# Shaping a minibinder against a PAS domain S-box protein

The target is a PAS domain S-box protein from Spirochaetota, or possibly one domain of it: MDIQIYKNIFDKSPLGYALHKIIIDEKGIPIDYQFLDVNIAFERMTGLKISEIIGKTLKQVLPNIVNDSFDWIKAYGQIALNGTEMEFEQYSETLKKYYKIYVYSPEKYYFITTFIDITSLKQDKNNFKN

The starting binder has 74 residues: MKKYKIVKKKDDGESFTLPIENEDGKPVALVDYDGKKFLLMLYDEDGKKVKSMYQTKDAKEAKKFLDDYLKSIE

Backbone model:
Amino acid sequence: MDIQIYKNIFDKSPLGYALHKIIIDEKGIPIDYQFLDVNIAFERMTGLKISEIIGKTLKQVLPNIVNDSFDWIKAYGQIALNGTEMEFEQYSETLKKYYKIYVYSPEKYYFITTFIDITSLKQDKNNFKN
Amino acid sequence: MKKYKIVKKKDDGESFTLPIENEDGKPVALVDYDGKKFLLMLYDEDGKKVKSMYQTKDAKEAKKFLDDYLKSIE
């Protein structure tokens, strides 16, 4: 398979990808996380440009996200500290999107997320009365 | 009969981490308090994946959530 064709298929995927390293304080409490890598789908879904976020922390890139009702740093921090994984759906007030998220920790202090924007599906589900 | 035990607790007066394992040493739950907010992680049967997560500032809600779960797996 031509490497360019493979890259085009991956880049057209709606699946967002991000690799992070957590930042902990002196008590071992997660207080932030750093962007190490993201794909193009991440840019499309979040509006954040790869060239402007790699090497920066969540609070530097999205300072308002700490005001979301779901504490992203705490959730992902504990995944990375405990070497575990989770699949869940969660709304971000800051991004105004509902995401289906898979998160796992390949190594202590690191986590990878893959996610897809399910906002339209949640709107259809709300109209489709249970 | 209870089938879980508390393993190594971090407690520095304002924060703590409370891992809970079954008798085989597999994770069942984890309670973390950072001095402000509780995070509860409930593990699946093999102790590898978190099947649910709950966040709350209310200690009574955290305790009830944990107690209800632990009873459900007895």

The target site runs from a loop (Ser69, Phe70, Asp71) along a helix (Lys74, Ala75, Gln78, Ile79, Asn82) and through Thr84 into a strand (Glu85, Met86, Phe88), with Lys27 and Ile29 in a separate loop. The binder meets it with strands and loops of its own.

All structures and binding effects here are inferred by computation, not measured. Every substitution is in the binder, and each variant is built on and compared with the best design so far, called the template.

## The binder's sheet and its surroundings

What happens when Tyr54 to Lys is paired with Ala59 to Glu? Predicted binding is improved, and the variant becomes the template. Neither position, in the fifth strand and the helix respectively, holds a steady target contact before or after, so the effect is presumably indirect. Elsewhere, binder Leu30 now meets target Gln78, and binder Met41 reaches target Ala75 and Ile79. Binder Asp32 loses its contact with target Gln78, and binder Lys37 and Lys48 each give up a backbone hydrogen bond.

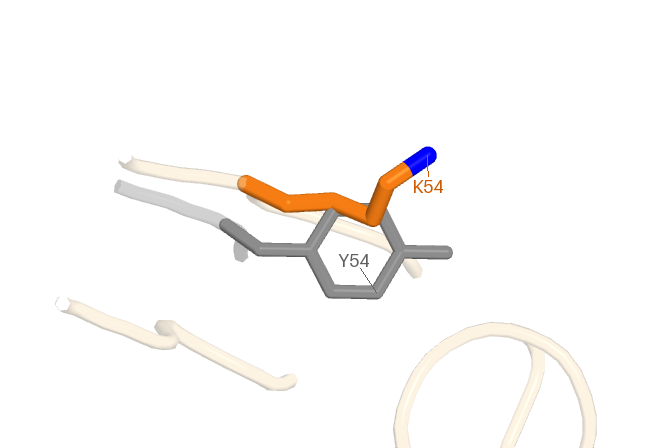
Tyr54 to Lys is shown with the old side chain gray and the new one orange; target residues, blue in close-ups, are too distant to appear here. Only one of the repeated predictions is pictured each time, with dashes for its possible hydrogen bonds; a bond that most other predictions lack is treated as absent in the text.

How does the fourth strand respond to Leu39 to Ala and Tyr43 to Gln? The variant scores far below the template. Ala39 still meets target Lys74, but with less hydrocarbon to offer than leucine, and Gln43 only grazes target Thr84, where the tyrosine rested. Lost packing surface at either position could explain the result.

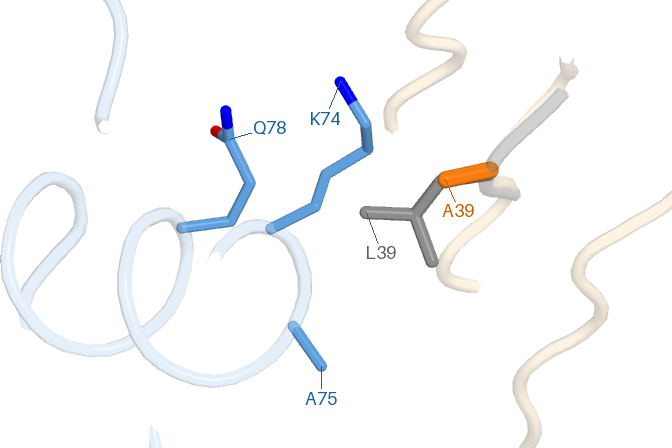
Leu39 to Ala is shown beside target Lys74, Ala75 and Gln78.

What about Glu14 to Asp, Thr17 to Ile and Leu40 to Val? Predicted binding is essentially unchanged, and the template stays. Positions 14 and 40 have no lasting target contact in either form, while Ile17, in the second strand, just brushes target Gln78. Binder Asp32 adds packing against target Lys74 and a hydrogen bond to Gln78, to no net benefit.

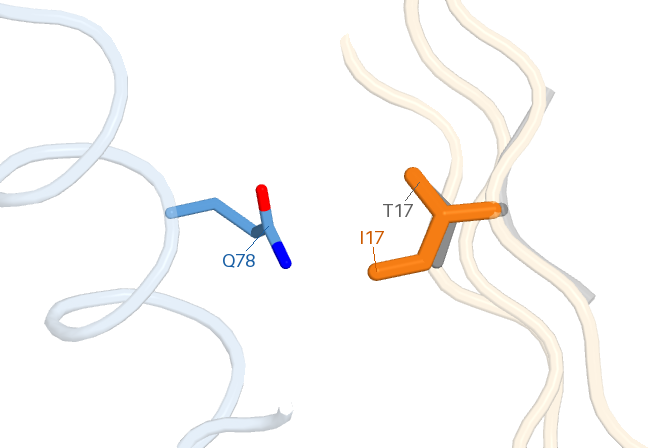
Thr17 to Ile appears with target Gln78.

Do Asp12 to Asn and Ser72 to Glu make a difference? The prediction is about level, and neither is kept. The loop residue Asp12 forms a salt bridge with target Lys27, which neutral asparagine hardly reaches, and position 72 in the binder's helix stays out of contact. The salt bridge therefore seems dispensable, as ion pairs exposed to water often are.

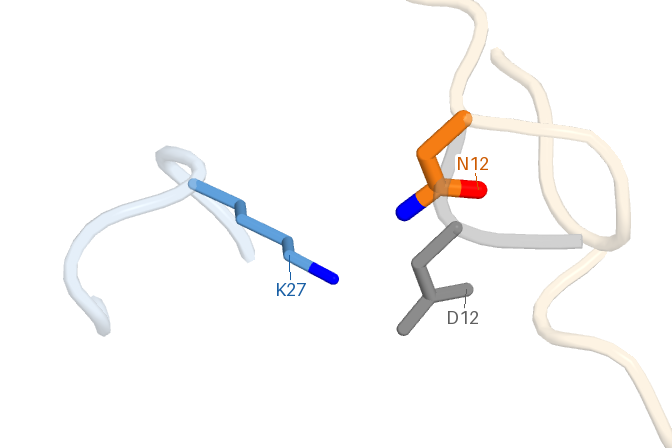
Asp12 to Asn is drawn with target Lys27.

## Facing the target's helix

Where do Leu30 to Met, Met41 to Arg and Lys48 to Leu lead? They bring a large predicted loss, and the binder can no longer be placed reliably. In the template, Leu30 lies against target Gln78, Met41 nestles among target Ala75, Gln78, Ile79 and Met86, and Lys48 pairs its backbone with that of target Glu85. Putting a charged arginine into that mostly nonpolar patch is a plausible cause, though the three effects cannot be separated.

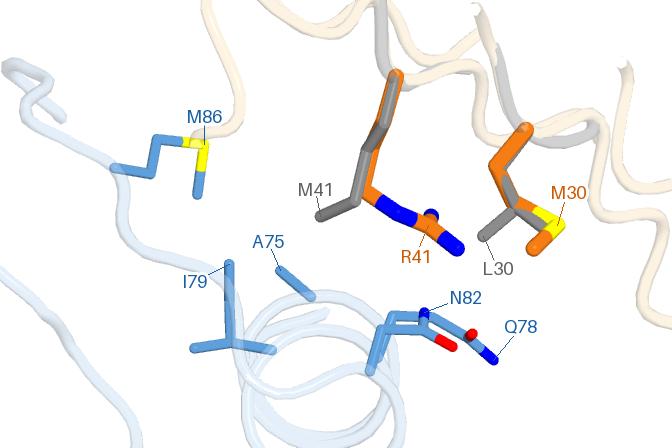
Met41 to Arg and Leu30 to Met are overlaid on the template's pose, near target Ala75, Gln78, Ile79, Asn82 and Met86.

How do Leu30 to Ile, Lys37 to Met and Lys49 to Gln fare? They come out behind in the prediction. Ile30 only skims target Gln78 and Asn82, where leucine sat against Gln78. Met37 loses lysine's hydrogen bond to the backbone of target Ser69, since its side chain has no donor. Gln49 preserves the contact with target Glu85, making the other two substitutions likelier causes.

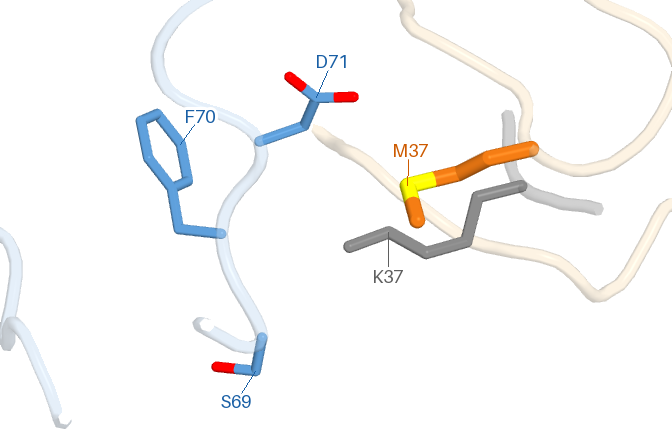
Lys37 to Met is shown by target Ser69, Phe70 and Asp71.

What follows from Leu30 to Asn, Asp32 to Glu and Gln55 to Glu? The combination is computed to be strongly unfavorable, with no dependable bound arrangement. It alters the residues that supply packing against target Gln78, a salt bridge to target Lys74 and a hydrogen bond to the backbone of target Asp71, respectively. Asparagine offers less nonpolar surface, and Glu55 would put a negative charge near Asp71, so both may contribute.

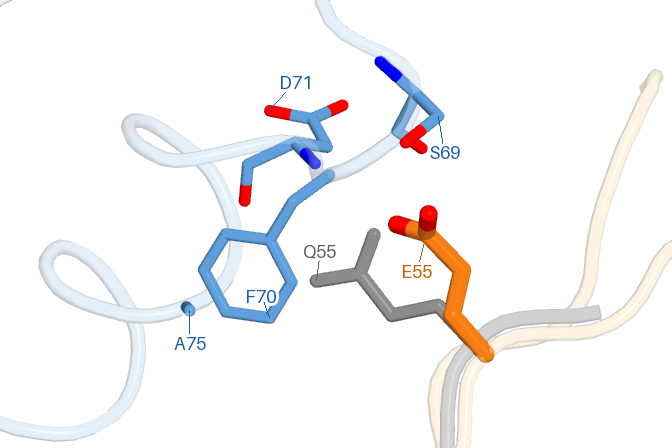
Gln55 to Glu is superimposed on the template's pose, with target Ser69, Phe70, Asp71 and Ala75.

What if Thr17 to Ile comes with Phe65 to Ile? Predicted binding is reduced. Ile17 gains only glancing contact with target Ile29 and Gln78, and position 65 has no steady contact either way. Among several shifts elsewhere, binder Met41 loses target Ala75 and Ile79, and the backbone of binder Lys48 trades target Glu85 for Thr84. Since Ile17 appeared earlier without a net cost, a smaller residue in the binder's helix may be disturbing the sheet from behind.

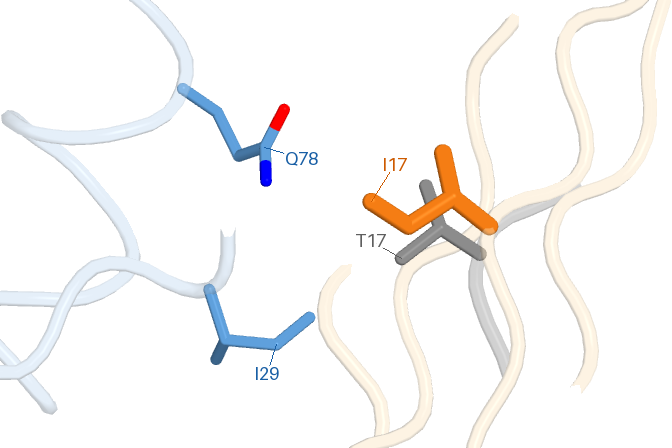
Thr17 to Ile appears alongside target Ile29 and Gln78.

## Around the binder's fifth strand

What is the effect of Lys49 to Arg with Gln55 to Trp? This variant falls far behind in the prediction and yields no trustworthy model of the complex. In the template, Lys49 leans on target Glu85, while Gln55 fits against target Phe70 and Asp71 and bonds to the latter's backbone. Arginine keeps lysine's charge, so the bulky tryptophan is the more natural suspect.

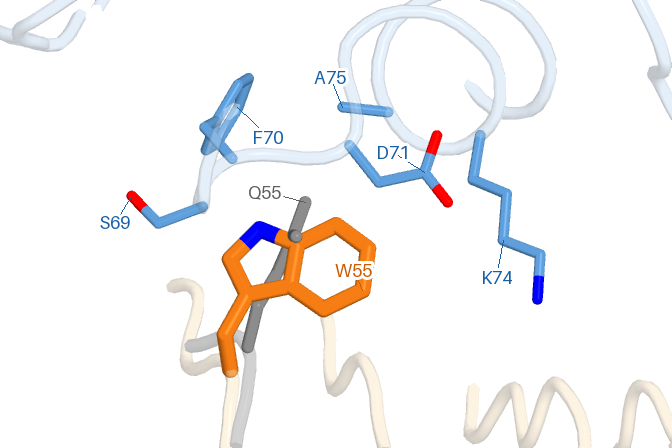
Gln55 to Trp is drawn with target Ser69, Phe70, Asp71, Lys74 and Ala75.

And Leu30 to Asn together with Val50 to Tyr and Met53 to Tyr? Predicted binding is sharply reduced, and the binder's placement becomes uncertain. Val50 and Met53 both contact target Met86 in the template, and Met53 also reaches target Phe70 and Phe88. Two rigid, hydroxyl-bearing rings may fit this hydrophobic patch poorly, but replacing Leu30 beside target Gln78 could matter too.

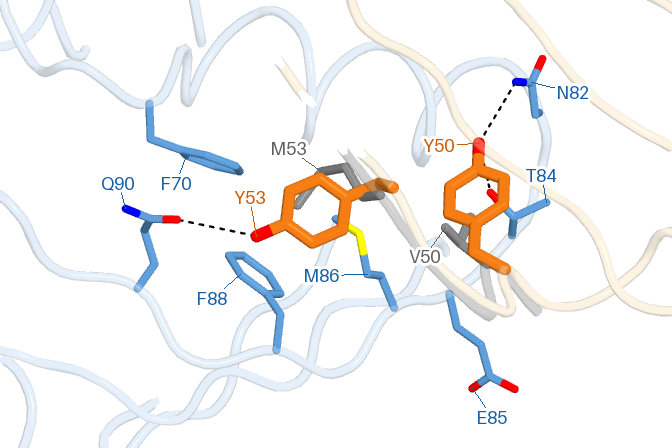
Val50 to Tyr and Met53 to Tyr are shown with target residues including Phe70, Glu85, Met86 and Phe88.

How does Ile6 to Thr plus Lys51 to Leu compare? It scores above the template and replaces it. Neither position, in the first and fifth strands respectively, makes steady contact with the target before or after. The contacts do not explain this predicted gain.

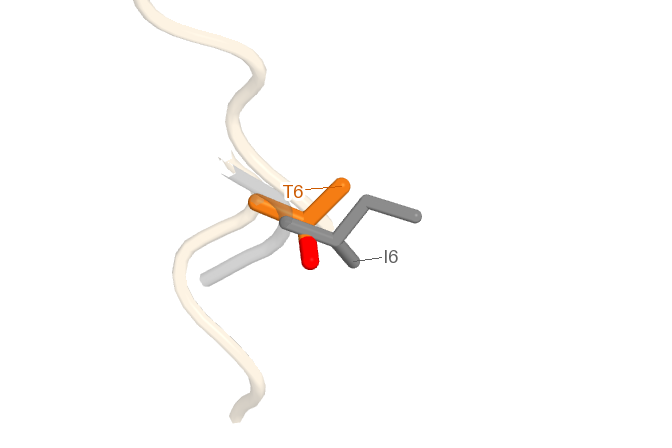
Ile6 to Thr is shown with no target residue near enough to draw.

## The target's loops and their neighbors

What comes of Leu39 to Tyr, Tyr43 to Thr and Gly47 to His? The result is a large predicted loss. Tyr39 keeps target Lys74 and gains a hydrogen bond to target Asp71, but gives up leucine's contact with Gln78. Thr43 loses target Thr84, which position 47 only grazes in either form. Binder Leu30 and Asp34 also lose packing against the target's helix. One new hydrogen bond apparently cannot repay this much lost contact.

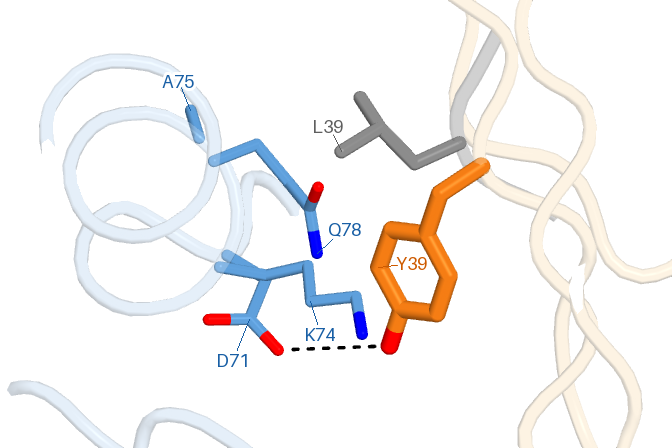
Leu39 to Tyr appears with target Asp71, Lys74, Ala75 and Gln78.

Does anything shift with Lys10 to Tyr, Thr17 to Ile and Leu40 to Val? The variant scores about the same as the template, which is retained. Unlike the lysine, Tyr10 lies against target Lys27 and Ile29 and forms a hydrogen bond to Lys27. Ile17 brushes target Ile29 and Gln78, Val40 stays out of contact, and binder Asp32 adds contacts with target Lys74 and Gln78. A broader interface does not guarantee a better prediction.

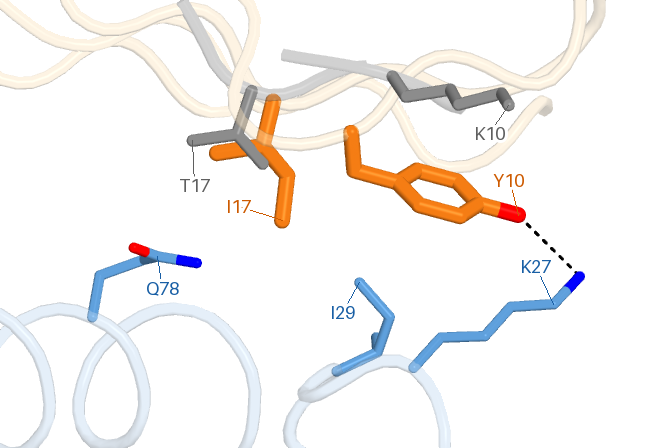
Lys10 to Tyr and Thr17 to Ile are drawn near target Lys27, Ile29 and Gln78.

What do Asp34 to Glu, Lys37 to Leu and Gln55 to Glu do together? They are computed to be highly unfavorable. Glu34 keeps the salt bridge to target Lys74 and reaches target Ile29, while Leu37 loses the hydrogen bond to target Ser69. Glu55 is modelled with the same contacts as glutamine, including the bond to the backbone of target Asp71. Charge may be the larger issue, since the variant removes a positive group and adds a negative one near that aspartate.

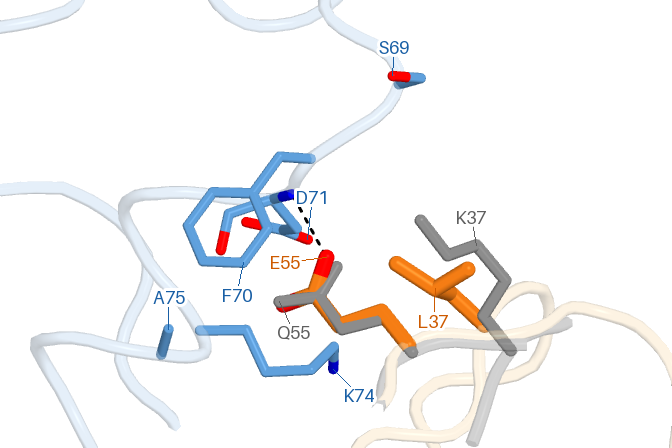
Gln55 to Glu and Lys37 to Leu are shown with target Ser69, Phe70, Asp71, Lys74 and Ala75.

What, then, of Gln55 to Lys, accompanied by Asp12 to Ser and Leu30 to Ala? Predicted binding drops steeply, and no convincing complex emerges. Serine cannot keep the salt bridge to target Lys27, alanine has less reach toward target Gln78, and lysine may not reproduce glutamine's fit against target Phe70 and Asp71. In this company, at least, a positive charge at position 55 is not enough.

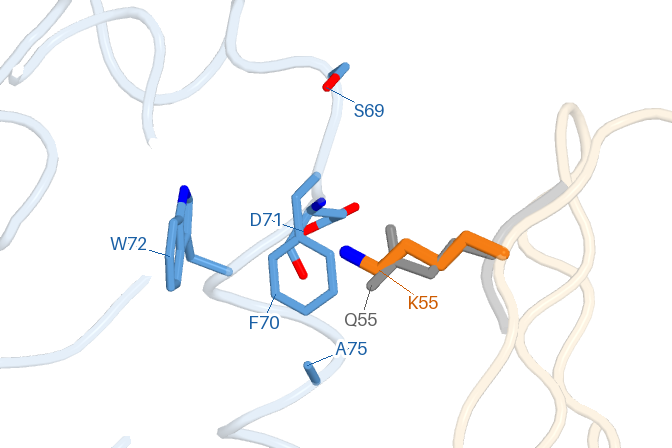
Gln55 to Lys is laid over the template's pose, beside target Ser69, Phe70, Asp71, Trp72 and Ala75.

## The edges of the interface

How do Phe38 to Tyr and Val50 to Ile turn out? Predicted binding holds about steady, and the template is unchanged. Position 38 has no stable target contact with either ring. Ile50 keeps valine's backbone bond to target Glu85 and its contact with Met86, and extends to target Ile79 and Thr84. There appears to be room for an extra carbon, but no evident reward.

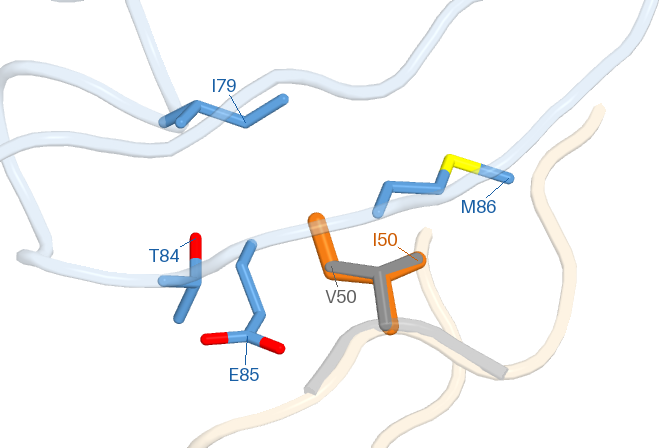
Val50 to Ile appears among target Ile79, Thr84, Glu85 and Met86.

What happens when Lys10 to Tyr joins Phe16 to Tyr and Pro19 to Asn? The variant comes out ahead in the prediction and becomes the template. Tyr10 again gains contact with target Lys27 and Ile29, and binder Lys9 forms a new hydrogen bond to target Asn82. Positions 16 and 19 remain without steady contacts. Replacing proline, which lacks a backbone NH, might regularize the second strand, but no single substitution can take the credit, particularly as Tyr10 also appeared in a neutral variant.

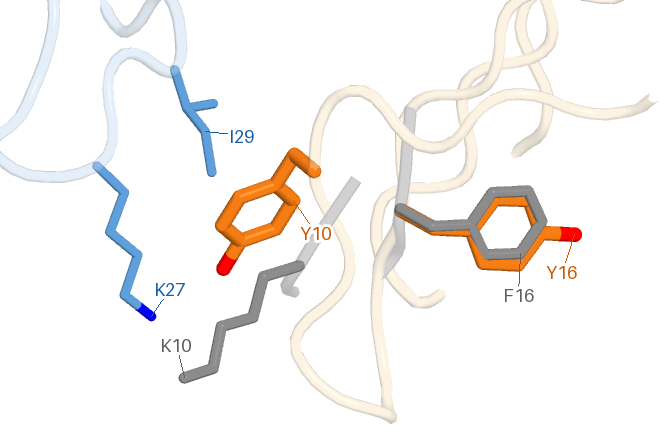
Lys10 to Tyr and Phe16 to Tyr are shown with target Lys27 and Ile29.

## The whole interface

That variant is the best design overall: MKKYKTVKKYDDGESYTLNIENEDGKPVALVDYDGKKFLLMLYDEDGKKVLSMKQTKDEKEAKKFLDDYLKSIE

It carries Ile6 to Thr, Lys10 to Tyr, Phe16 to Tyr, Pro19 to Asn, Lys51 to Leu, Tyr54 to Lys and Ala59 to Glu. It scores far above the starting design, and its interface is predicted with confidence.

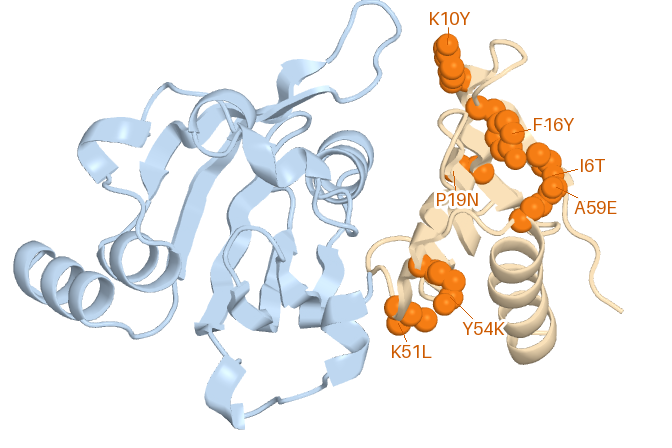
The final complex shows the target in pale blue and the binder in pale orange, with side chains that differ from the start as orange spheres.

Of the new residues, only Tyr10 steadily touches the target, so the predicted gains seem to come largely from around an interface already in place. Because substitutions came in groups, the preferences of individual positions remain inferences.

The predictions favor a nonpolar center on the binder: leucines at 30 and 39 and methionine at 41 against the target's helix, methionine at 53 against target Phe70, Met86 and Phe88, and valine or isoleucine at 50. Around it, they favor tyrosine at 43 over target Thr84, aspartate at 32 opposite target Lys74, and backbone pairing from positions 48 and 50 to target Glu85. Lysine at 37 and glutamine at 55 supply hydrogen bonds to the backbone of target Ser69 and Asp71, whereas the salt bridge from binder Asp12 looks optional.

The predictions disfavor variants that put charge in the nonpolar center, shrink its leucines or Tyr43, introduce aromatic rings at 39, 50 or 53, or make position 37 nonpolar. Every variant that replaces binder Leu30 or Gln55 is computed to be unfavorable, which argues for keeping both.